Scientist: The target is a PaaX-like transcriptional repressor protein with a central Cas2-like domain, from the Parcubacteria group. Its sequence here may cover just one domain.

Target: MSVNILGLPSSTYSKNNISKRLYLNSFISNFKKDAPKNLLLMYDIPHARKKERDWFRRQLKNFDFIMIQKSVWVGPSPLPTDFLDYLKRINLQKEFKTFKLAKSYV

Starting minibinder, 85 residues: QSLTDEDLDPDDPAFREALRIVLGVIEVRAALRRAGRKMTPQDVEDALADLEREYRSRPGLTPAFVDRRMALARRLAAELFPGAQ

The predicted pose of the binder on its target:
Amino acid sequence: MSVNILGLPSSTYSKNNISKRLYLNSFISNFKKDAPKNLLLMYDIPHARKKERDWFRRQLKNFDFIMIQKSVWVGPSPLPTDFLDYLKRINLQKEFKTFKLAKSYV
Amino acid sequence: QSLTDEDLDPDDPAFREALRIVLGVIEVRAALRRAGRKMTPQDVEDALADLEREYRSRPGLTPAFVDRRMALARRLAAELFPGAQ
């Protein structure tokens, strides 16, 4: 991965996978509308990170997850790898866990 | 111990109640964080034991139903709080 750093803005573009995305940009969903909801997701994102929590909830809705209890969602699997990589980059990966359900949630 | 697919049945009322129990543990963690403390495995066990005691005191719940609910809750808590026994 190439990253633009101070001192290299003029002649080198990183063409390979370097995102110039704004912080907390939306991710594209490739899930089909009727995809089975077989992934349980639980999170505990502290109030100090409310901006990231609200964004994360919007992304879950965009991926056709539905909330079944406070901080507990179900939706299709798998979560996109670019989304998971971004969660690691912003240090959200430790604030949630996913579990495969025995049956799709109806 | 790891959860199996058979343990995570969304149609099972015991599973749904186990999720509620784990949310109670998450609220204890939030309270500890506000007090400047990290949640230890003993804190998780203490919270689960308190919740279990409360459930066993309720009339109309069978021991088997409570046992299954608590077993599922402890399995979920082990995944969410990896230092817990």

What is the site like?

Colleague: The target's strands present hydrophobic Leu40, Met42, Val72 and Phe99, while its loops add Leu101, Tyr105 and charged Asp44, Lys70 and Lys103. The binder meets them with its N-terminal loop and helices 1 and 3. All structures and binding effects here are computed, and would take experiments to confirm.

Scientist: With the starting design as the reference, what's the binding verdict on Phe15Asp plus Leu23Asp?

Colleague: Unfavorable: much weaker predicted binding. In helix 1, Phe15 rests against the target's Leu40 and Leu101, and Leu23 against its Gln69, Lys70 and Val72. The candidate cannot be placed reliably. Burying carboxylates there is probably costly, though the mutations aren't separated.

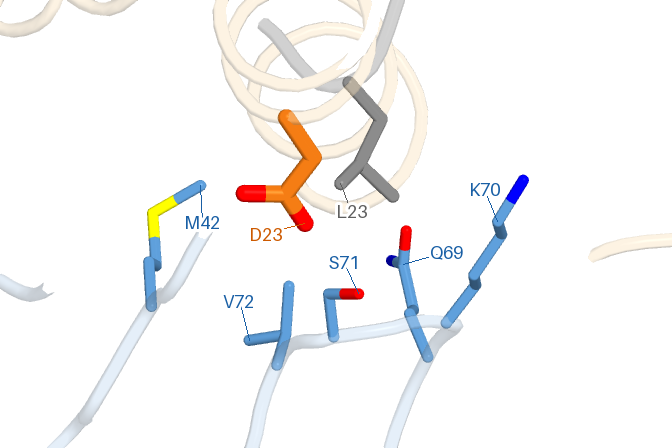
Leu23Asp, overlaid on the reference pose near target Gln69, Lys70 and Val72, with the old side chain gray, the new one orange and target residues blue. Dashes in these pictures mark polar contacts in a single prediction; the text counts only contacts that most of the models share.

Scientist: Tell me if Asp5Phe with Glu27Trp compromises binding.

Colleague: Yes, severely, in the prediction. The binder's loop residue Asp5 only grazes target Lys100 and Ala102, but Glu27 in helix 1 forms a salt bridge with target Lys70. No dependable arrangement emerges with the aromatics, perhaps because of lost charge pairing or added bulk.

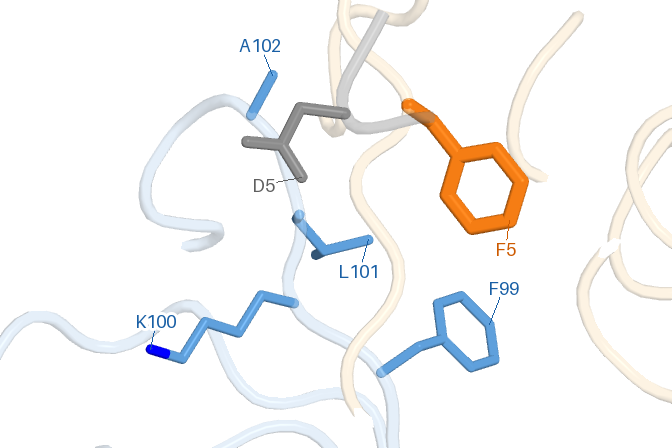
Asp5Phe beside target Lys100 and Ala102.

Scientist: How would you describe the impact of Leu19Thr and Leu80Phe?

Colleague: Strongly negative, as modelled. Leu19 in helix 1 and Leu80 in helix 3 both touch target Met42, and Leu80 also reaches target Lys97. The candidate's placement is uncertain. Threonine offers less hydrophobic surface and phenylalanine is bulky and rigid, so either could spoil the fit.

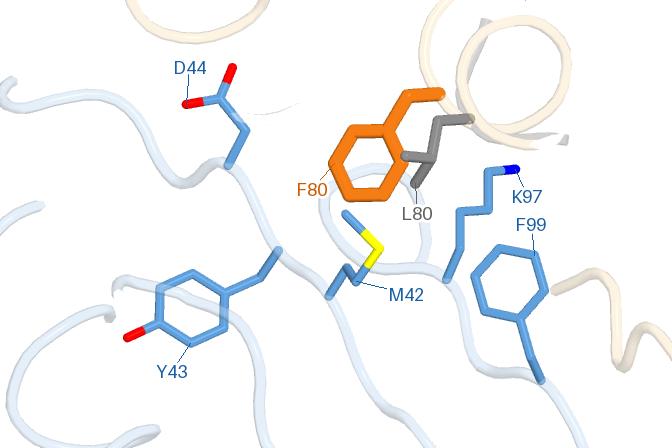
Leu80Phe near target Met42 and Lys97.

Scientist: Which direction does affinity move with Leu76Arg?

Colleague: Sharply downward, by prediction. Leu76 in helix 3 lies against the target's Phe99, and arginine leaves no convincing complex. This lone mutation suggests that the spot suits a nonpolar side chain much better than a long, charged one.

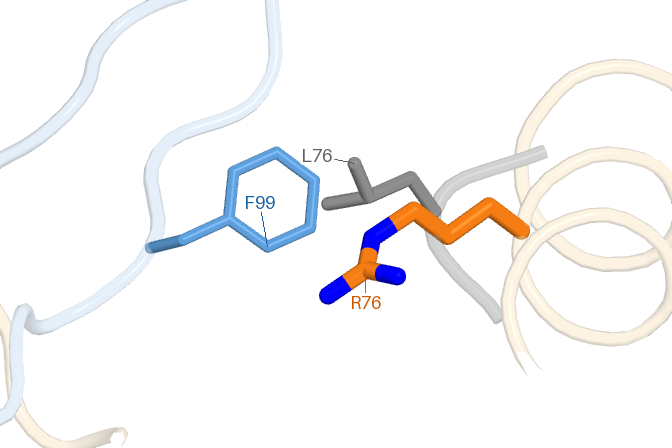
Leu76Arg, overlaid on the reference pose beside target Phe99.

Scientist: Does the Pro10Phe candidate retain less affinity than the reference?

Colleague: Yes, it is expected to retain less. Pro10, in the binder's loop, nestles against target Leu101, Lys103 and Tyr105. With phenylalanine the binding mode is unresolved; the ring may be too large or awkwardly shaped.

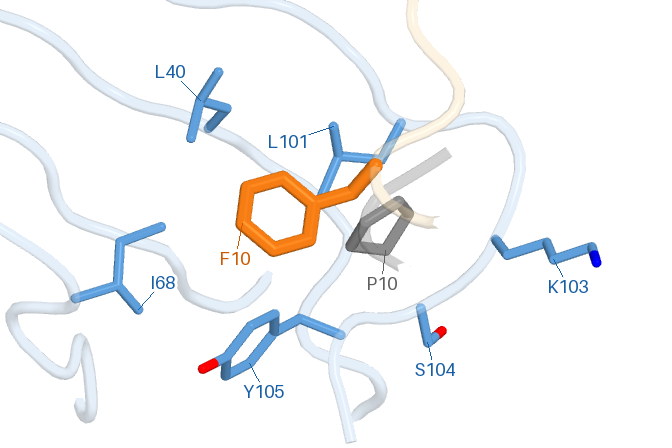
Pro10Phe near target Leu101, Lys103 and Tyr105.

Scientist: What's the verdict on Pro10Leu?

Colleague: Favorable: stronger predicted binding. Leucine keeps proline's contacts with target Leu101 and Tyr105, and trades the target's Lys103 for its Ile68. A branched aliphatic chain seems to fill this hydrophobic corner better than proline or phenylalanine. This candidate becomes the reference.

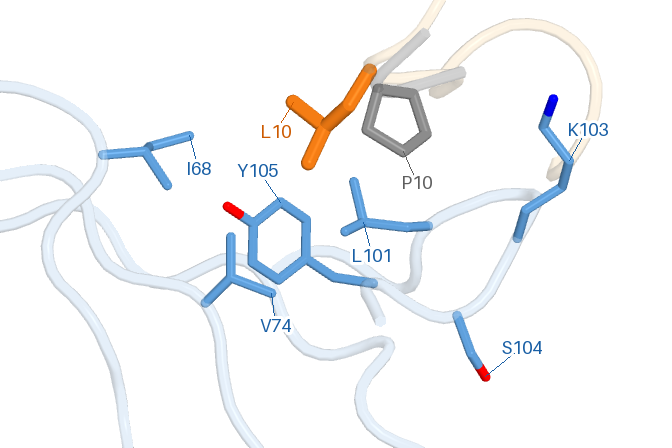
Pro10Leu among target Ile68, Leu101 and Tyr105.

Scientist: Tell me if Asp9His with Arg29Ile compromises binding.

Colleague: Yes, predicted binding suffers badly. The binder's loop Asp9 pairs with target Lys103, and Arg29 in helix 1 with target Asp44. The candidate has no trustworthy placement, plausibly because the mutations remove the charges behind those salt bridges.

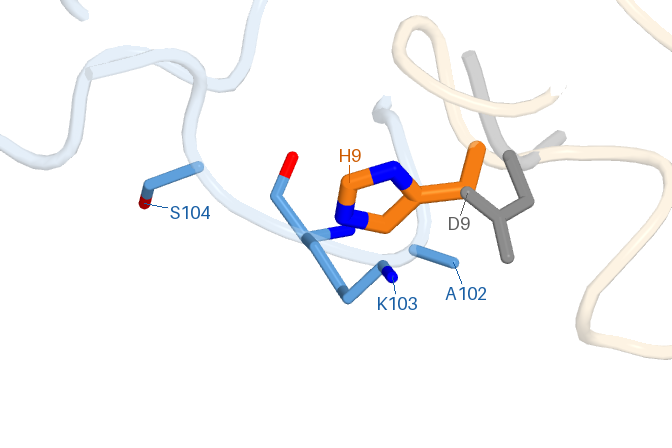
Asp9His, overlaid on the reference pose near target Lys103.

Scientist: How would you describe the impact of Leu8Lys and Glu27Met?

Colleague: Very negative, according to the prediction. Leu8 in the binder's loop touches target Leu101 and makes a backbone hydrogen bond with target Ala102, while binder Glu27 pairs with target Lys70. No clear complex remains. Charge on a hydrophobic patch, a lost salt bridge, or both could be responsible.

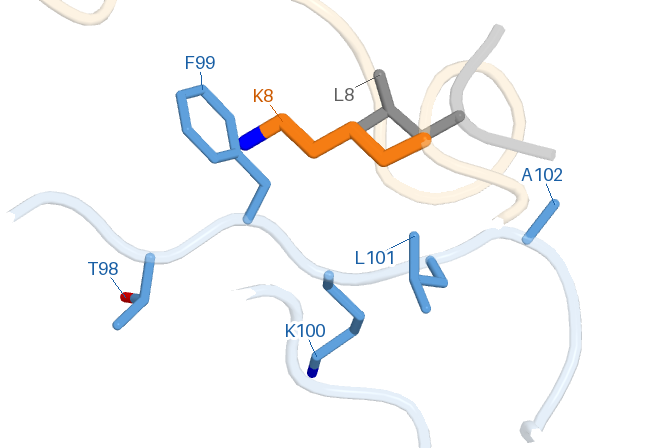
Leu8Lys, overlaid on the reference pose near target Leu101 and Ala102.

Scientist: Which way does affinity move with Leu23Gln and Arg29Lys?

Colleague: Upward, as computed. In helix 1, Leu23 contacts target Gln69 and Val72, whereas Gln23 lies against target Lys70. Lys29 preserves the salt bridge to target Asp44 and also nestles against it. Binder Leu19 gains a backbone hydrogen bond to target Gln69. A neutral amide may suit this polar edge, but the credit belongs to the pair, and both enter the reference.

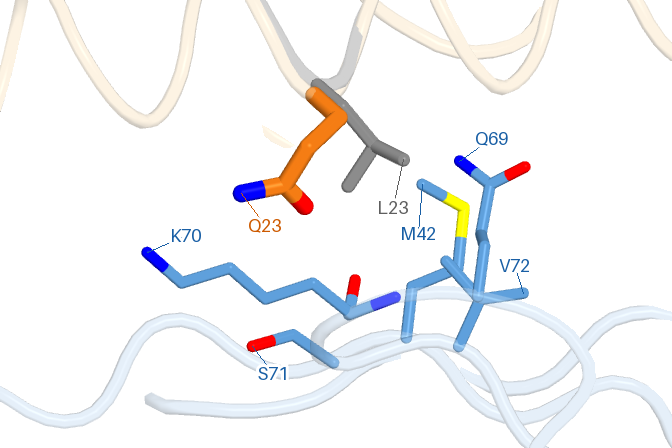
Leu23Gln beside target Gln69, Lys70 and Ser71.

Scientist: Does the candidate with Glu27Asp and Leu80Met retain less affinity than the reference?

Colleague: No, it is predicted to hold far more. Asp27 keeps the salt bridge to target Lys70 with a shorter chain. Met80 keeps leucine's contacts with target Met42 and Lys97 and adds Tyr43, perhaps because it can flex along the strand.

Elsewhere, binder Leu3 meets target Phe99 and binder Gln23 meets target Gln69. The binder's Leu19 shifts from target Met42 and Gln69 to Val72, and its Leu10 leaves target Ile68. Neither mutation can take sole credit, and both are carried forward.

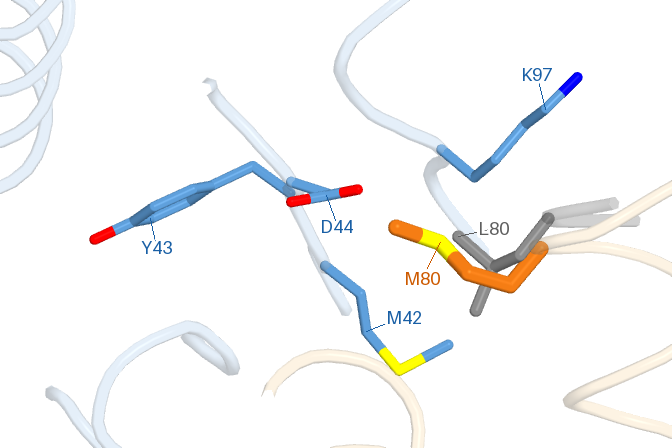
Leu80Met near target Met42, Tyr43 and Lys97.

Scientist: What's the binding verdict on Asp5Ser plus Val28Ala?

Colleague: Indifferent: no real predicted change. The binder's Asp5 now lies against target Lys100 and forms a salt bridge with it. Serine loses that but keeps the backbone hydrogen bond to target Ala102, so the charge looks dispensable. Position 28 in helix 1 makes no lasting target contact either way. The reference stays.

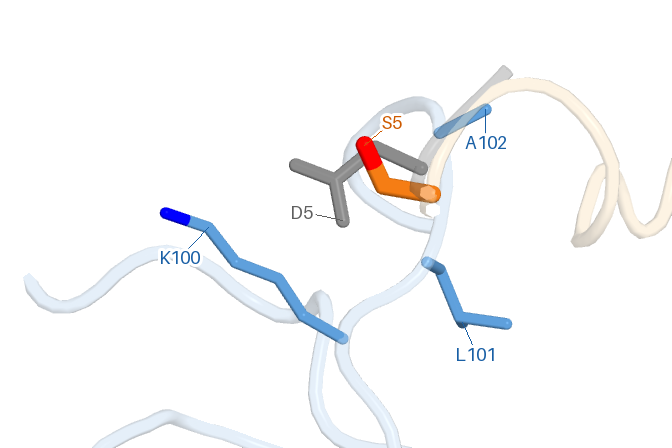
Asp5Ser beside target Lys100 and Ala102.

Scientist: Tell me if Arg75Ala compromises binding.

Colleague: No, modelled binding is essentially intact. Neither side chain at this helix 3 position steadily engages the target, which probably explains the tolerance. Binder Asp5 loses its close fit against target Lys100 at no apparent cost. The mutation isn't kept.

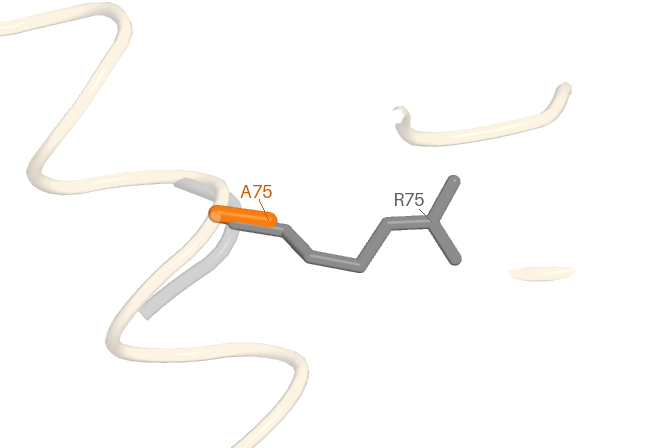
Arg75Ala, with no target residue close enough to draw.

Scientist: How would you describe the impact of Thr4Asn?

Colleague: Negligible, by prediction. Thr4 in the binder's loop has no consistent partner, while asparagine reaches target Lys100. An extra contact at the rim apparently adds little, and the reference is unchanged.

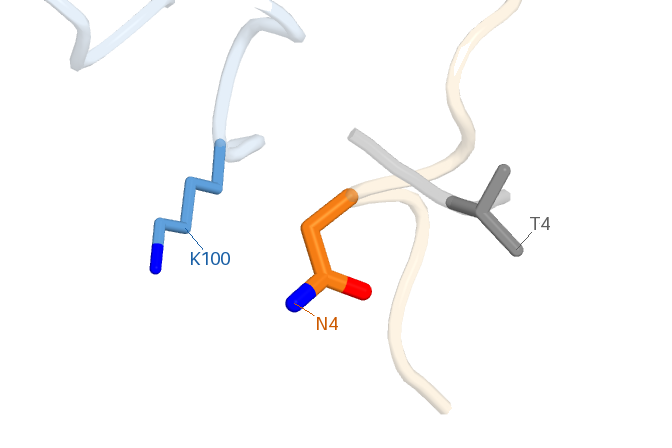
Thr4Asn near target Lys100, with the old binder overlaid on the new pose.

Scientist: Which direction does affinity move with Asp9Glu and Glu79Val?

Colleague: Steeply downward, as computed. Asp9 now only brushes target Ala102 and Lys103, whereas Glu9 settles against that lysine. In helix 3, Val79 keeps glutamate's contact with target Phe99 and adds Met42. Binder Ile26 and Met80 gain target Ser71 and Asp44, respectively.

However, binder Asp5 loses target Lys100 and its backbone bond to Ala102, and binder Asp11 no longer rests against target Lys103. A loosened loop may outweigh the gains, though the contacts don't settle it.

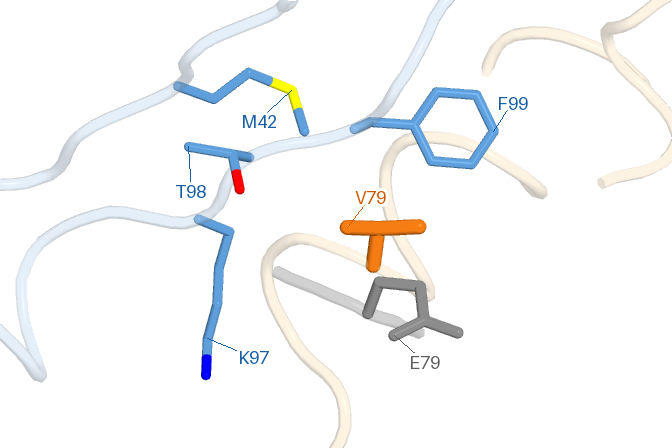
Glu79Val near target Met42 and Phe99.

Scientist: Does the candidate with Gln23Leu and Lys29Arg retain less affinity than the reference?

Colleague: Yes, much less is predicted. In the reference, Gln23 hydrogen-bonds to the backbone of target Lys70 and Ser71. Leucine cannot, and touches target Gln69 and Val72, while Arg29 keeps lysine's interactions with target Asp44. Binder Leu10, Phe15 and Leu19 pick up hydrophobic contacts, but Leu19 leaves target Val72, and Asp5 loses its hold on target Lys100 and Ala102. The missing hydrogen bonds are a plausible cause, although the mutations again come together.

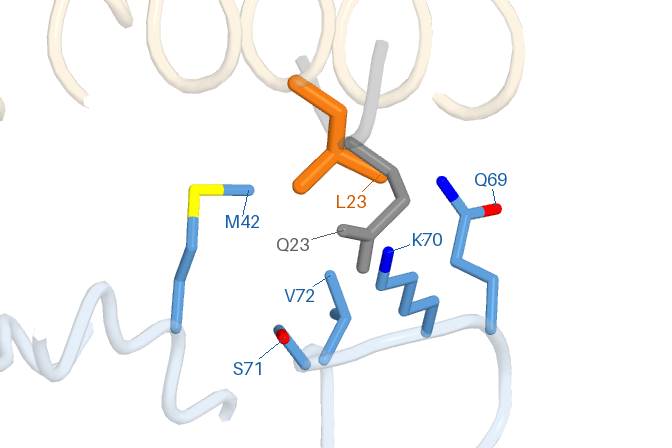
Gln23Leu beside target Gln69, Lys70, Ser71 and Val72.

Scientist: What's the verdict on Asp5Ser with Arg16Lys?

Colleague: Unfavorable: weaker expected binding. Ser5 again gives up target Lys100 while keeping the backbone bond to Ala102. Arg16 in helix 1 skims target Ile68 and Tyr105, whereas lysine finds no steady partner. Binder Leu3 loses target Phe99, and binder Ile26 gains target Ser71. Since Asp5Ser is tolerated alongside Val28Ala, suspicion falls on Arg16Lys, though arginine's faint contacts hardly explain it.

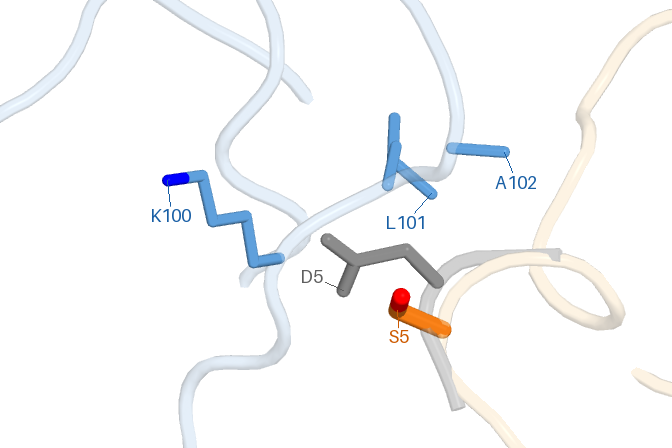
Asp5Ser near target Lys100, Leu101 and Ala102.

Scientist: Tell me if Ile26Tyr compromises binding.

Colleague: Yes, heavily, in the prediction. Both side chains sit against target Asp44 from helix 1, so the differences lie elsewhere. Binder Leu10 and Phe15 gain target Ile68 and Leu40, respectively, and binder Leu19 moves from target Val72 to Met42. Binder Asp5 loses target Lys100 and the backbone bond to Ala102. The larger ring may nudge the whole binder into a poorer seat.

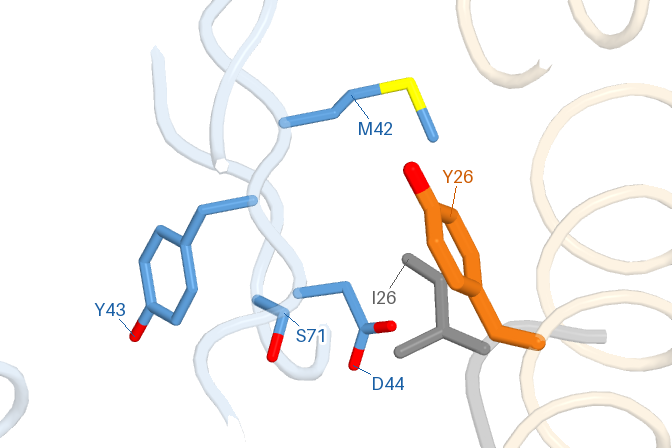
Ile26Tyr near target Met42, Asp44 and Ser71.

Scientist: How would you describe the impact of Leu19Tyr?

Colleague: Strongly negative, as modelled. The binder's Leu19 fits against target Leu40 and Val72, and with tyrosine no reliable complex appears. There is probably too little room for a ring carrying a polar hydroxyl.

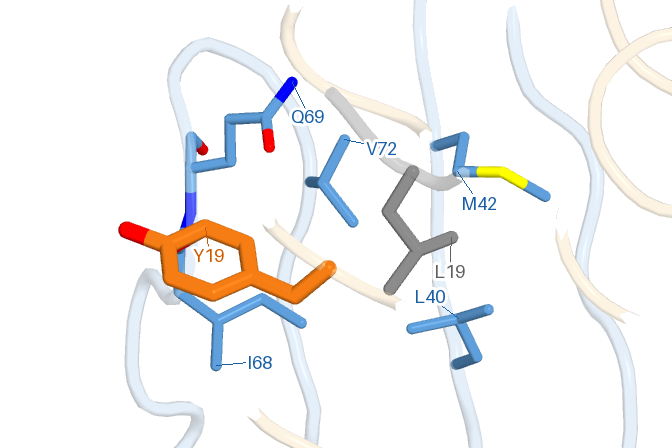
Leu19Tyr among target Leu40, Met42 and Val72.

Scientist: Which way does affinity move with Ile26Ser and Lys29Asn?

Colleague: Downward, by prediction. Both positions face target Asp44. Serine scarcely reaches it, unlike isoleucine, and asparagine replaces lysine's salt bridge with a hydrogen bond. Binder Leu19 trades target Leu40 and Val72 for Met42 and Gln69, binder Gln23 slips off target Gln69, and binder Leu10 regains target Ile68. A looser grip around the target's aspartate is a reasonable explanation.

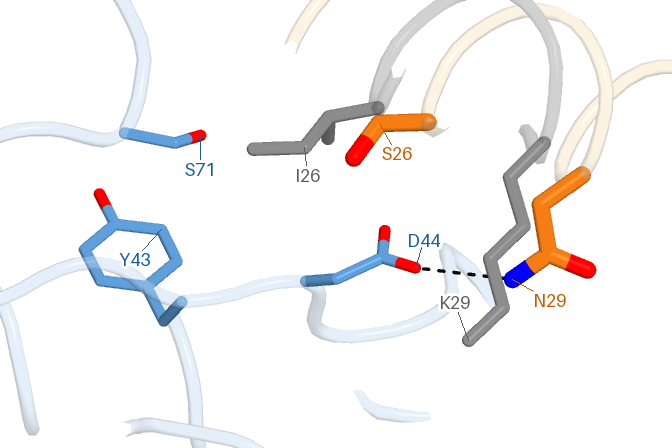
Ile26Ser and Lys29Asn near target Tyr43, Asp44 and Ser71.

Scientist: Which design comes out best overall?

Colleague: The one carrying Pro10Leu, Leu23Gln, Glu27Asp, Arg29Lys and Leu80Met. It is predicted to bind far better than the start, with a confidently modelled interface.

Its sequence: QSLTDEDLDLDDPAFREALRIVQGVIDVKAALRRAGRKMTPQDVEDALADLEREYRSRPGLTPAFVDRRMALARRLAAEMFPGAQ

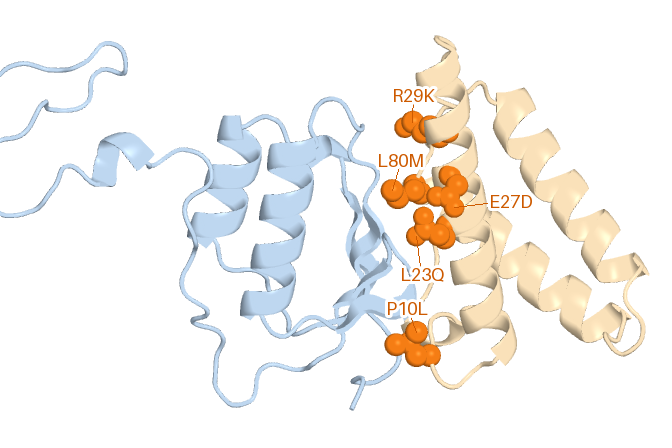
The whole final complex, with the target pale blue, the binder pale orange and side chains that differ from the start as orange spheres.

Scientist: So what does this target want from a binder?

Colleague: The predictions favor fitted hydrophobic side chains over the target's strands and its Leu101. The binder's Leu8, Leu10 and Phe15 gather around that leucine, and its Leu19 covers target Leu40 and Val72. Its Val22, Leu76 and Met80 meet target Met42, with Leu76 also against target Phe99.

Around that core, they favor polar partners: binder Gln23 for the backbone of target Lys70 and Ser71, Asp27 for the charge of target Lys70, and Lys29, alongside Ile26 and Arg33, for target Asp44. These preferences rest largely on paired mutations. The backbone bonds from binder positions 5 and 8 to target Ala102 also look worth preserving.

They disfavor aromatic rings at binder positions 10, 19 and 26, charge in hydrophobic positions such as 76, and probably the removal of charge at 27 or 29.